# Shaping a nanobody against YoeB

The target is YoeB, a bacterial endoribonuclease that serves as the toxin of a toxin–antitoxin pair. The site considered here spans an acidic stretch of helix, part of a sheet, and loops bearing aromatic, aliphatic and charged side chains.

Target sequence: MSKKRSKKLSKSPESPSNESLEQLDRSSVFEPDFREDLRFWIESDRKVALRIMDLVEAVMRDPFDGIGKPEPLKYLAANTWSRRITDEHRLVYEVYRDRVKFLQARFHYSR

Starting nanobody: EVQLVESGGGLVQPGGSLTLSCAASGSTSIIDGAAWYRQAPGKKRELVAGILRSGYTSYMDSVKGRFTISRDNAKNSVYLQMNSLRAEDTAVYYCAAFNLRVSPELQYWGQGTLVTVSS

Predicted starting complex, target first:
């Protein structure tokens, strides 16, 4: 019987597996500007919309590594990041212990 | 390239208020993200507040509830409303910004505006 290797989420404070950011379950939060940007891409260029969803899935697996050249945006809260959608457009997101907030997915020349 | 010009600094008594402004201009006037930094004499520059084009904001702990960062997209401007000012808020305040088409890091800096809080 492997007491140390139990993966049941029993909330026992004793002898849990070591915590890491990769082991945290997070929910996805799609902020209004992100939803607007995604709708724009769905209507105008389906391949870009699909790439955005590929990036979202990659972020949920590992917010700090993966496709799209993840880079931190150091001028905001410590866990704000970007990934490249295209040469001109970026996915911007914030990482929390329990969630990732997707903030925008489009460069806006003028609104 | 983007040029940033700060204004609104000055001398104010403790408990007073100031509004700092940062106007952006240049070949592309769009700011995807902006921040206010400050540097007091003999201290490291520190992030005070940041804002995304979408309106999302963050603040350092010591200014939460007293300072408000905002932006006016039509004027391509960023503001810092500073209320309940304290002597420790005395510093040169700098506006910084980035344009995601160029880079997601802070690329543009203003020259700074001095805020002095003194009785």
């Amino acid at each position: 019987m492997s007491k140390k290797r139990s993966k049941k989420l029993s909330k026992s404070p004793e002898s849990p597996s070591n915590e890491s950011l990769e082991q945290l379950d997070r929910s996805s939060v799609f902020e209004p500007d992100f939803r607007e940007d995604l709708r724009f891409w769905i209507e105008s260029d389906r391949k870009v919309a699909l790439r955005i969803m590929d990036l979202v899935e990659a972020v949920m697996r590992d917010p700090f590594d993966g496709i799209g050249k993840p880079e931190p945006l150091k001028y905001l809260a410590a866990n704000t990041w970007s990934r490249r959608i295209t040469d001109e457009h970026r996915l911007v997101y914030e990482v929390y212990r329990d969630r990732v907030k997707f903030l925008q997915a489009r460069f806006h020349y003028s609104r | 390239e983007v040029q940033l010009v700060e204004s609104g600094g000055g001398l104010v008594q403790p408990g007073g208020s100031l509004t700092l402004s940062c106007a952006a201009s240049g070949s592309t006037s769009i700011i995807d993200g902006a921040a206010w930094y400050r540097q007091a004499p003999g201290k490291k520059r520190e992030l005070v507040a940041g804002i995304l084009r979408s309106g999302y904001t963050s603040y350092m702990d010591s200014v939460k509830g007293r300072f408000t960062i905002s932006r006016d997209n039509a004027k391509n401007s960023v503001y810092l409303q500073m209320n309940s000012l304290r002597a420790e808020d005395t510093a040169v305040y700098y506006c910084a910004a980035f344009n995601l088409r160029v880079s997601p890091e802070l690329q543009y800096w203003g020259q700074g505006t001095l805020v002095t809080v003194s009785s």

Every structure, and every gain, loss or tie, is computed rather than measured. Numbering runs sequentially along each chain, with no antibody scheme. Each trial edits the binder's best version so far, called the baseline.

## CDR2 and its neighbours

Trial 1. What follows from histidine in place of Gly50 and lysine in place of Arg101?

Result: The pair is predicted to diminish binding. Gly50 lies at the edge of the target's Tyr75 and Leu76, while Arg101 rests against its Glu88 and Tyr109. Histidine may be too bulky, but the variant cannot be placed reliably, so neither edit can be singled out.

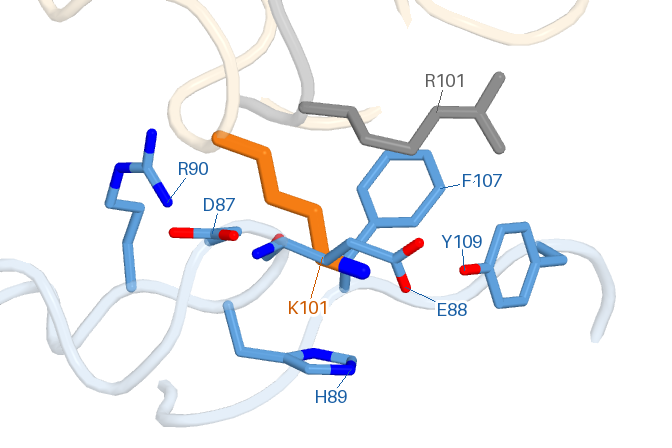
Lysine in place of Arg101, overlaid on the earlier pose near target Glu88, Arg90 and Tyr109, with the old side chain gray, the new orange and target residues blue. In every panel, a dashed line is a polar contact in that particular model; the text goes by what most predictions agree on, which may be fewer bonds.

Trial 2. What about arginine in place of Ser54?

Result: This is predicted to boost binding greatly, and it joins the baseline. Serine only grazes the target's Asp33 and Gln104. Arginine lies against both, forms salt bridges with target Asp33, Glu36 and Asp37, and hydrogen-bonds to target Tyr109. Its reach and positive charge probably suit this acidic helix. The pose also shifts, and binder Leu52 meets target Phe107.

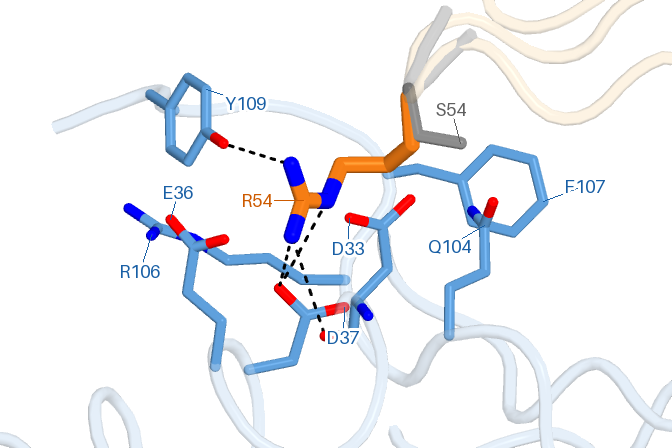
Arginine in place of Ser54, with the old binder overlaid on the new pose, near target Asp33, Glu36 and Asp37.

Trial 3. How does valine in place of Tyr56 fare?

Result: Valine is predicted to diminish binding. Tyrosine contacts the target's Leu76, Glu94 and Leu103 and hydrogen-bonds to that glutamate. Valine keeps only Leu103, presumably because it is short and lacks a hydroxyl. Binder Arg53 also loses target His108.

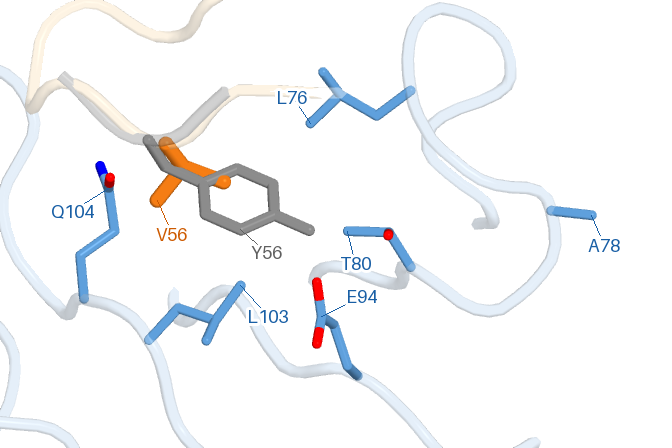
Valine in place of Tyr56, near target Leu76, Glu94 and Leu103.

## The aromatic loops and the acidic helix

Trial 4. What comes of isoleucine in place of Asp32, alanine in place of Thr57 and proline in place of Leu106?

Result: Together they are predicted to boost binding, and all three are carried forward. Isoleucine keeps aspartate's contact with target Phe107 and adds neighbouring Tyr109, plausibly a better match for two aromatic rings. Position 57 has no lasting contact either way, and proline, like leucine, touches target Tyr75.

As the pose shifts, binder Tyr37 and Tyr56 gain hydrogen bonds to the target's Tyr75 backbone and Thr80 respectively, while binder Leu52 and Tyr56 lose some nonpolar contacts. The credit belongs to the set.

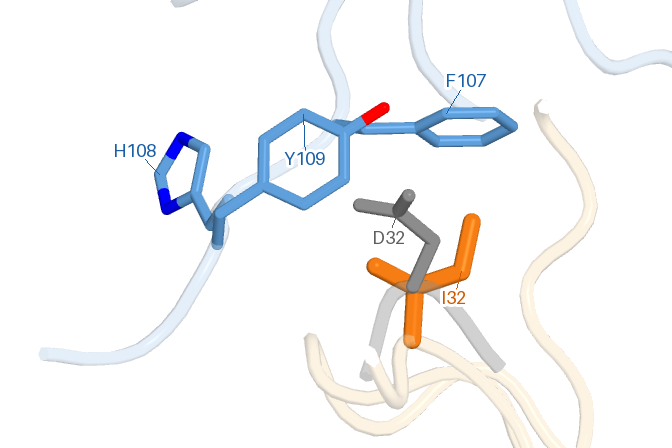
Isoleucine in place of Asp32, near target Phe107, His108 and Tyr109.

Trial 5. And glutamine in place of Arg54, with leucine in place of Tyr56?

Result: These edits are predicted to diminish binding sharply. In a different pose, neutral glutamine holds no stable contact where arginine has three salt bridges. Leucine touches only target Ala77, giving up tyrosine's hydrogen bonds to target Thr80 and Glu94. Both losses may contribute.

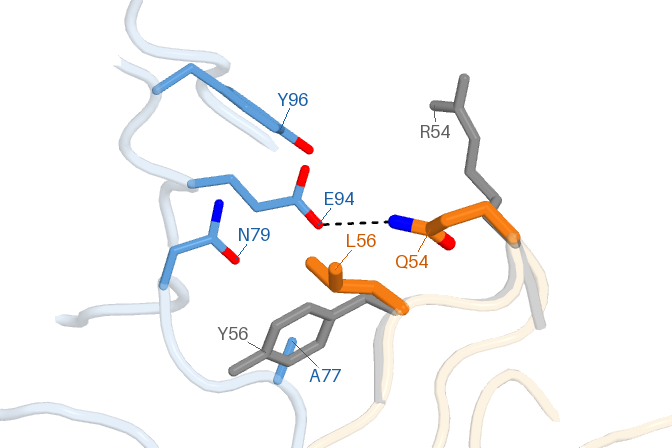
Glutamine in place of Arg54 and leucine in place of Tyr56, with the old binder overlaid on the new pose, near target Ala77 and Glu94.

Trial 6. What happens with serine in place of Arg54, glycine in place of Ser103 and leucine in place of Pro106?

Result: The combination is predicted to diminish binding greatly. No dependable pose emerges. In the baseline, Ser103 has no regular partner and Pro106 touches target Tyr75. Losing arginine's salt bridges is a likely cause, though this trial does not isolate it.

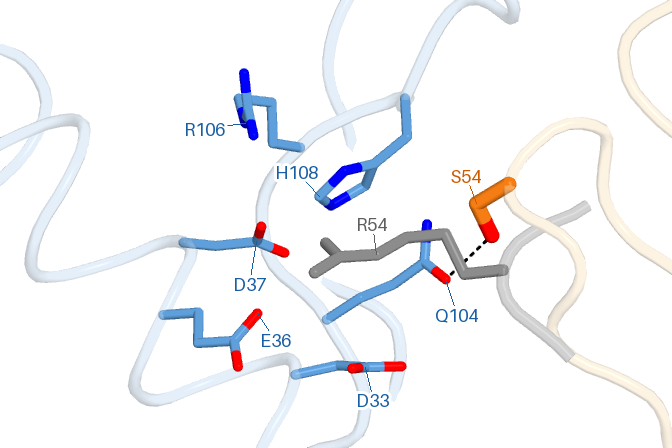
Serine in place of Arg54, near target Asp33, Glu36 and Asp37.

Trial 7. What of arginine in place of Tyr56, tryptophan in place of Arg101 and phenylalanine in place of Glu105?

Result: This set is predicted to diminish binding. Arg56 trades tyrosine's hydrogen bonds for a salt bridge with target Glu94, but sits near target Lys101, whose like charge may offset the gain. Trp101 reaches the target's Phe107 and Tyr109 but loses arginine's hydrogen bond to its Asp87 backbone. Position 105 stays against target Tyr75.

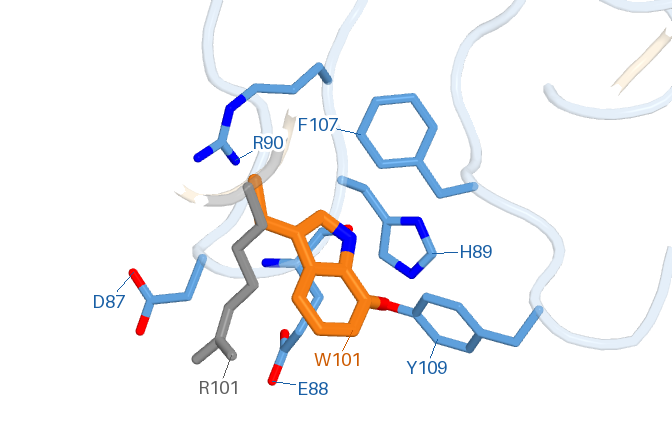
Tryptophan in place of Arg101, near target Asp87, Glu88, Phe107 and Tyr109.

Trial 8. What does serine in place of Arg54 do alone?

Result: By itself, it is predicted to diminish binding greatly. The variant has no trustworthy pose, but a short, neutral side chain cannot supply salt bridges to the target's acidic helix. This edit could therefore be enough to explain trial 6.

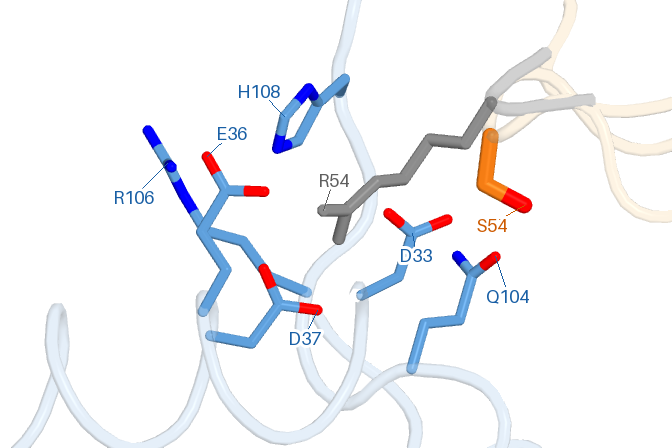
Serine in place of Arg54, overlaid on the earlier pose near target Asp33, Glu36 and Asp37.

## CDR3 and its partner loops

Trial 9. How about tyrosine in place of Ser29, phenylalanine in place of Ile32 and glutamate in place of Leu100?

Result: The three are predicted to diminish binding. Position 29 remains peripheral, and Phe32 loses isoleucine's hold on target Phe107 and Tyr109. Glu100 hydrogen-bonds to target Tyr75 but gives up leucine's contacts with target Leu73 and Phe107. Other hydrogen bonds come and go, apparently without making up for the lost nonpolar packing.

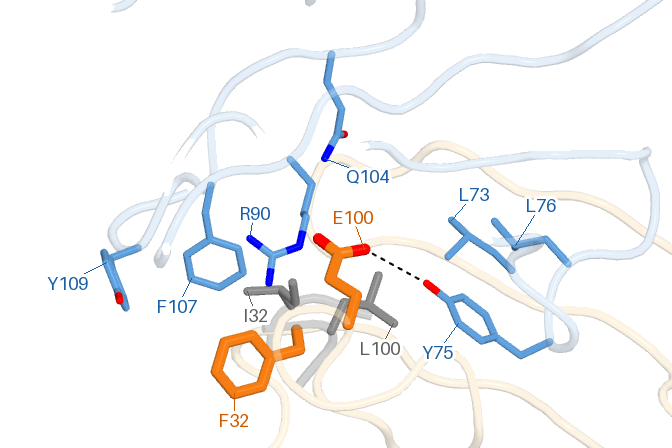
Glutamate in place of Leu100 and phenylalanine in place of Ile32, near target Leu73, Tyr75, Phe107 and Tyr109.

Trial 10. What follows from threonine in place of Ala57 and glycine in place of Ser103?

Result: The pair is predicted to diminish binding. Neither position consistently touches the target before or after, so their contacts offer no explanation. Binder Pro104 does lose target Glu71, perhaps because glycine loosens CDR3.

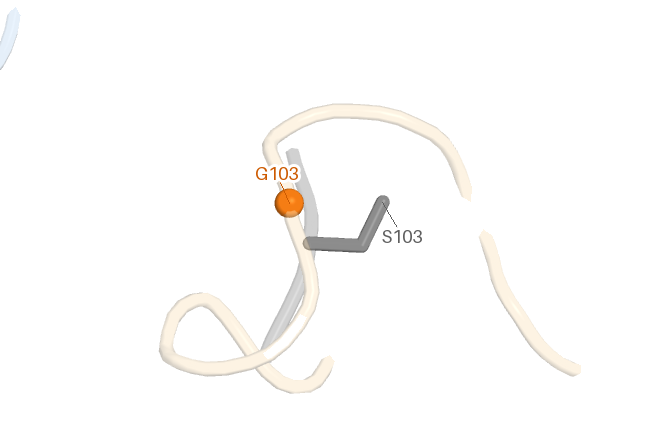
Glycine in place of Ser103, with no target residue close enough to draw.

Trial 11. And asparagine in place of both Arg54 and Arg101, with tyrosine in place of Glu105?

Result: These edits are predicted to diminish binding substantially. Asn54 only brushes the target, with no salt bridges. Asn101 keeps target Glu88 and the backbone hydrogen bond to target Arg90, but loses target Asp87. Position 105 still meets target Tyr75. Removing two positive charges beside acidic residues is a plausible cause.

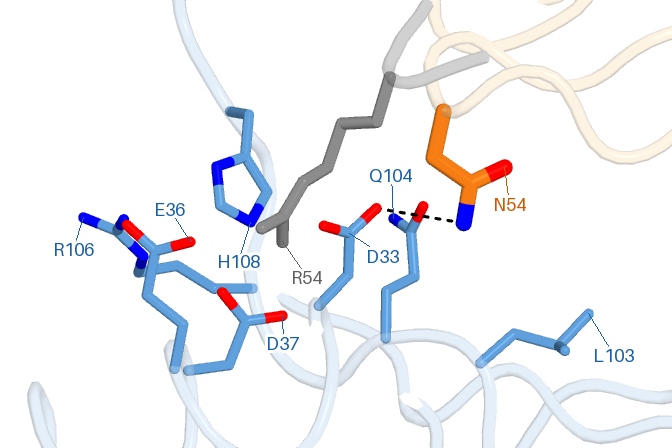
Asparagine in place of Arg54, near target Asp33, Glu36, Asp37 and Gln104.

## Around the target's Leu76 and across the site

Trial 12. What happens with alanine in place of Gly33 and asparagine in place of Ala34?

Result: The pair is predicted to boost binding, and both edits enter the baseline. Ala33 settles against target Leu76, which glycine only skims, while position 34 remains at that leucine's fringe. The added methyl may fill a small gap, although the edits are not tested separately. Binder Leu52, Tyr56 and Ser58 each give up a contact.

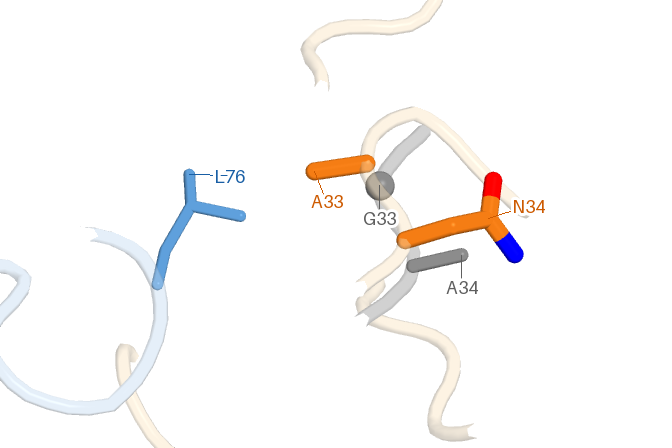
Alanine in place of Gly33 and asparagine in place of Ala34, near target Leu76.

Trial 13. What about leucine in place of Ala35 and aspartate in place of Arg101?

Result: Together they are predicted to diminish binding sharply. Leucine gains target Leu76, but aspartate loses arginine's contacts with target Glu88 and Tyr109 and its backbone hydrogen bond to target Arg90. Binder Tyr37 also loses its hydrogen bond. Repulsion from the glutamate, crowding by leucine, or both could be responsible.

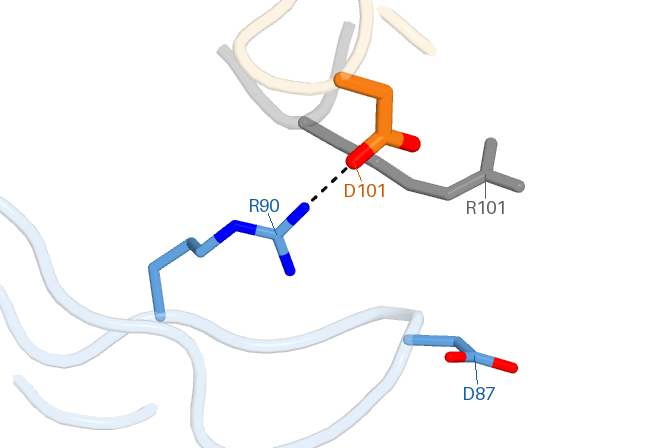
Aspartate in place of Arg101, with the old binder overlaid on the new pose, near target Asp87 and Arg90.

Trial 14. What comes of leucine in place of Asn34 and tyrosine in place of both Arg54 and Leu100?

Result: This set is predicted to diminish binding greatly. Without a reliable pose, its contacts are unknown. Tyrosine cannot reproduce the salt bridges of Arg54, and may also fit poorly where Leu100 meets target Leu73 and Phe107.

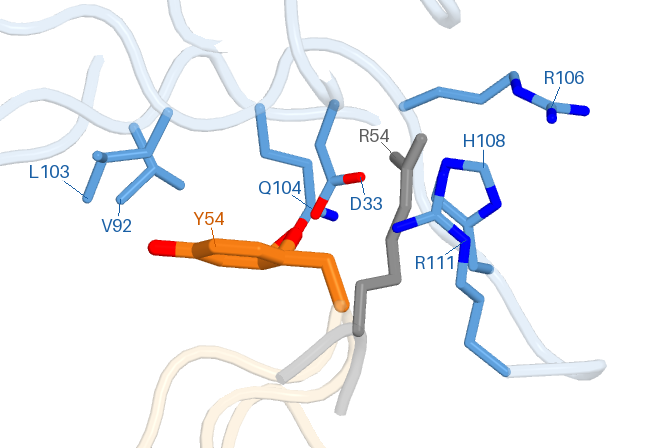
Tyrosine in place of Arg54, near target Asp33, Gln104 and His108.

Trial 15. How do isoleucine in place of Ser29 and threonine in place of Ser58 fare?

Result: Predicted binding is essentially unchanged, and the baseline stays. Ile29 finds no steady partner, while Thr58 firms up a marginal contact with target Ala77. Binder Ile30 gains target Tyr109 as binder Leu47 loses target Tyr75, so these small exchanges may cancel.

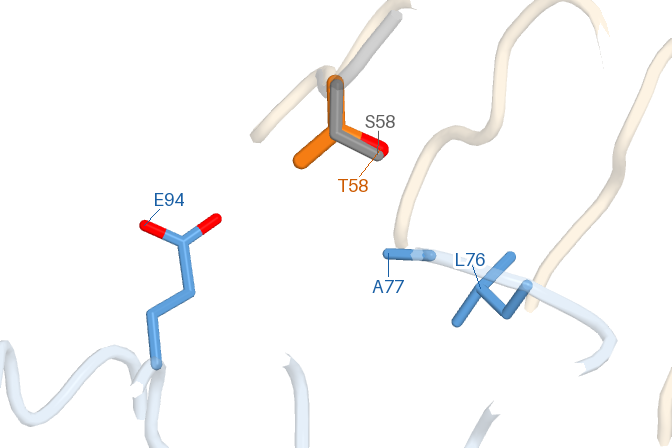
Threonine in place of Ser58, near target Leu76, Ala77 and Glu94.

Trial 16. What of serine in place of Ala33 and glycine in place of Arg101?

Result: The two are predicted to diminish binding substantially. Serine still touches target Leu76, and glycine keeps the backbone hydrogen bond to target Arg90. Arginine's contacts with target Glu88 and Tyr109 vanish, suggesting that its side chain matters, though serine's polarity may also cost something.

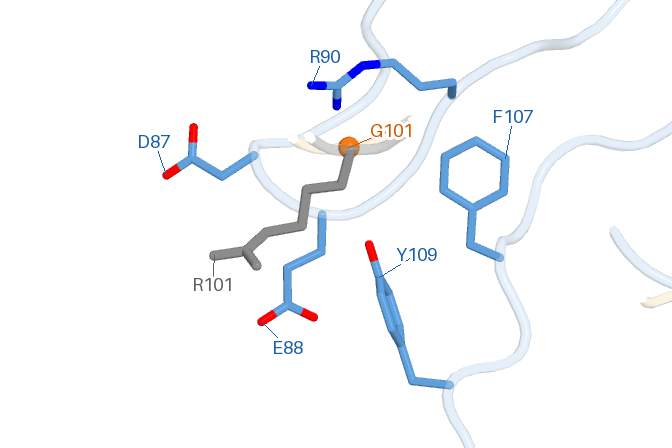
Glycine in place of Arg101, near target Glu88, Arg90 and Tyr109.

Trial 17. And aspartate in place of Ile32, with glycine in place of Arg54?

Result: This is predicted to diminish binding. Aspartate keeps the target's Phe107 but loses its Tyr109, and glycine forfeits all three salt bridges. The contacts do not explain why the drop is smaller than in other trials that replace Arg54.

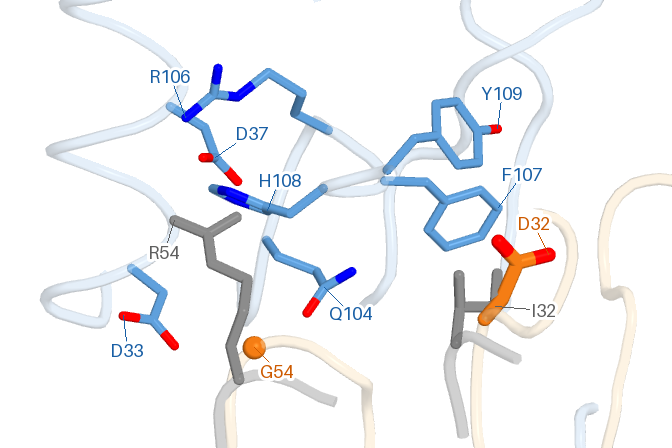
Glycine in place of Arg54 and aspartate in place of Ile32, near target Asp33, Asp37, Phe107 and Tyr109.

Trial 18. What happens with leucine in place of Gly50 and arginine in place of Tyr56?

Result: The pair is predicted to diminish binding greatly. The variant cannot be positioned with confidence. Leucine may crowd target Leu76, which glycine just grazes, and arginine removes the ring lying against target Glu94 and Leu103.

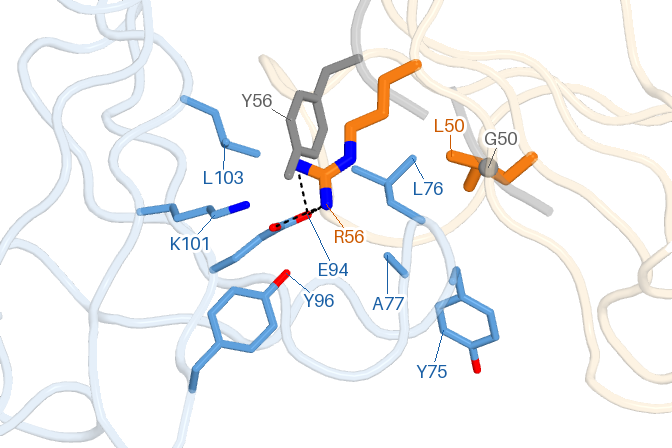
Arginine in place of Tyr56 and leucine in place of Gly50, near target Leu76, Glu94, Lys101 and Leu103.

## The whole interface

The best design is the baseline from trial 12, carrying Ile32, Ala33, Asn34, Arg54, Ala57 and Pro106. It is predicted to bind far better than the start, with a confidently modelled interface.

Final nanobody: EVQLVESGGGLVQPGGSLTLSCAASGSTSIIIANAWYRQAPGKKRELVAGILRRGYASYMDSVKGRFTISRDNAKNSVYLQMNSLRAEDTAVYYCAAFNLRVSPEPQYWGQGTLVTVSS

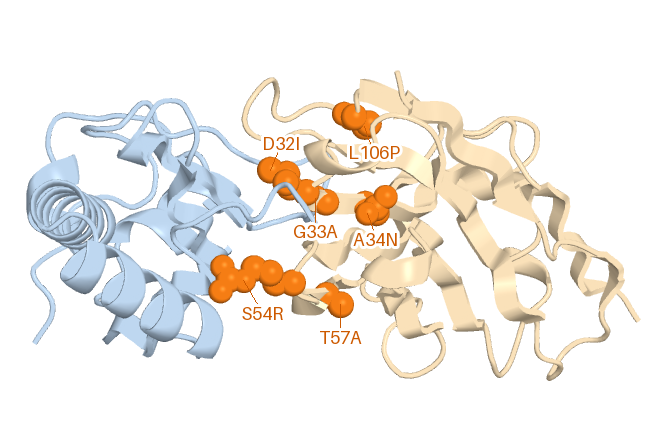
The final complex, with the target pale blue, the binder pale orange and side chains that differ from the start as orange spheres.

What does YoeB want from a binder? The predictions most clearly favor arginine at binder position 54, long and positive against target Asp33, Glu36 and Asp37. They also favor tyrosine at 56, offering a ring to target Leu103 and a hydrogen bond to target Glu94. Single edits support both choices.

On the less direct evidence of combined edits, they favor arginine at 101 beside target Glu88 and Tyr109, and aliphatic side chains against the target's loops: isoleucine at 32 for its Phe107 and Tyr109, alanine at 33 for its Leu76, and leucine at 100 for its Leu73 and Phe107. Binder Tyr37, Leu47, Phe98, Glu105 and Pro106 gather around target Tyr75.

The predictions argue against removing the charge at 54 or shortening 56 to valine. More tentatively, they disfavor bulk at Gly50, arginine at 56, and acidic side chains at 32, 100 or 101.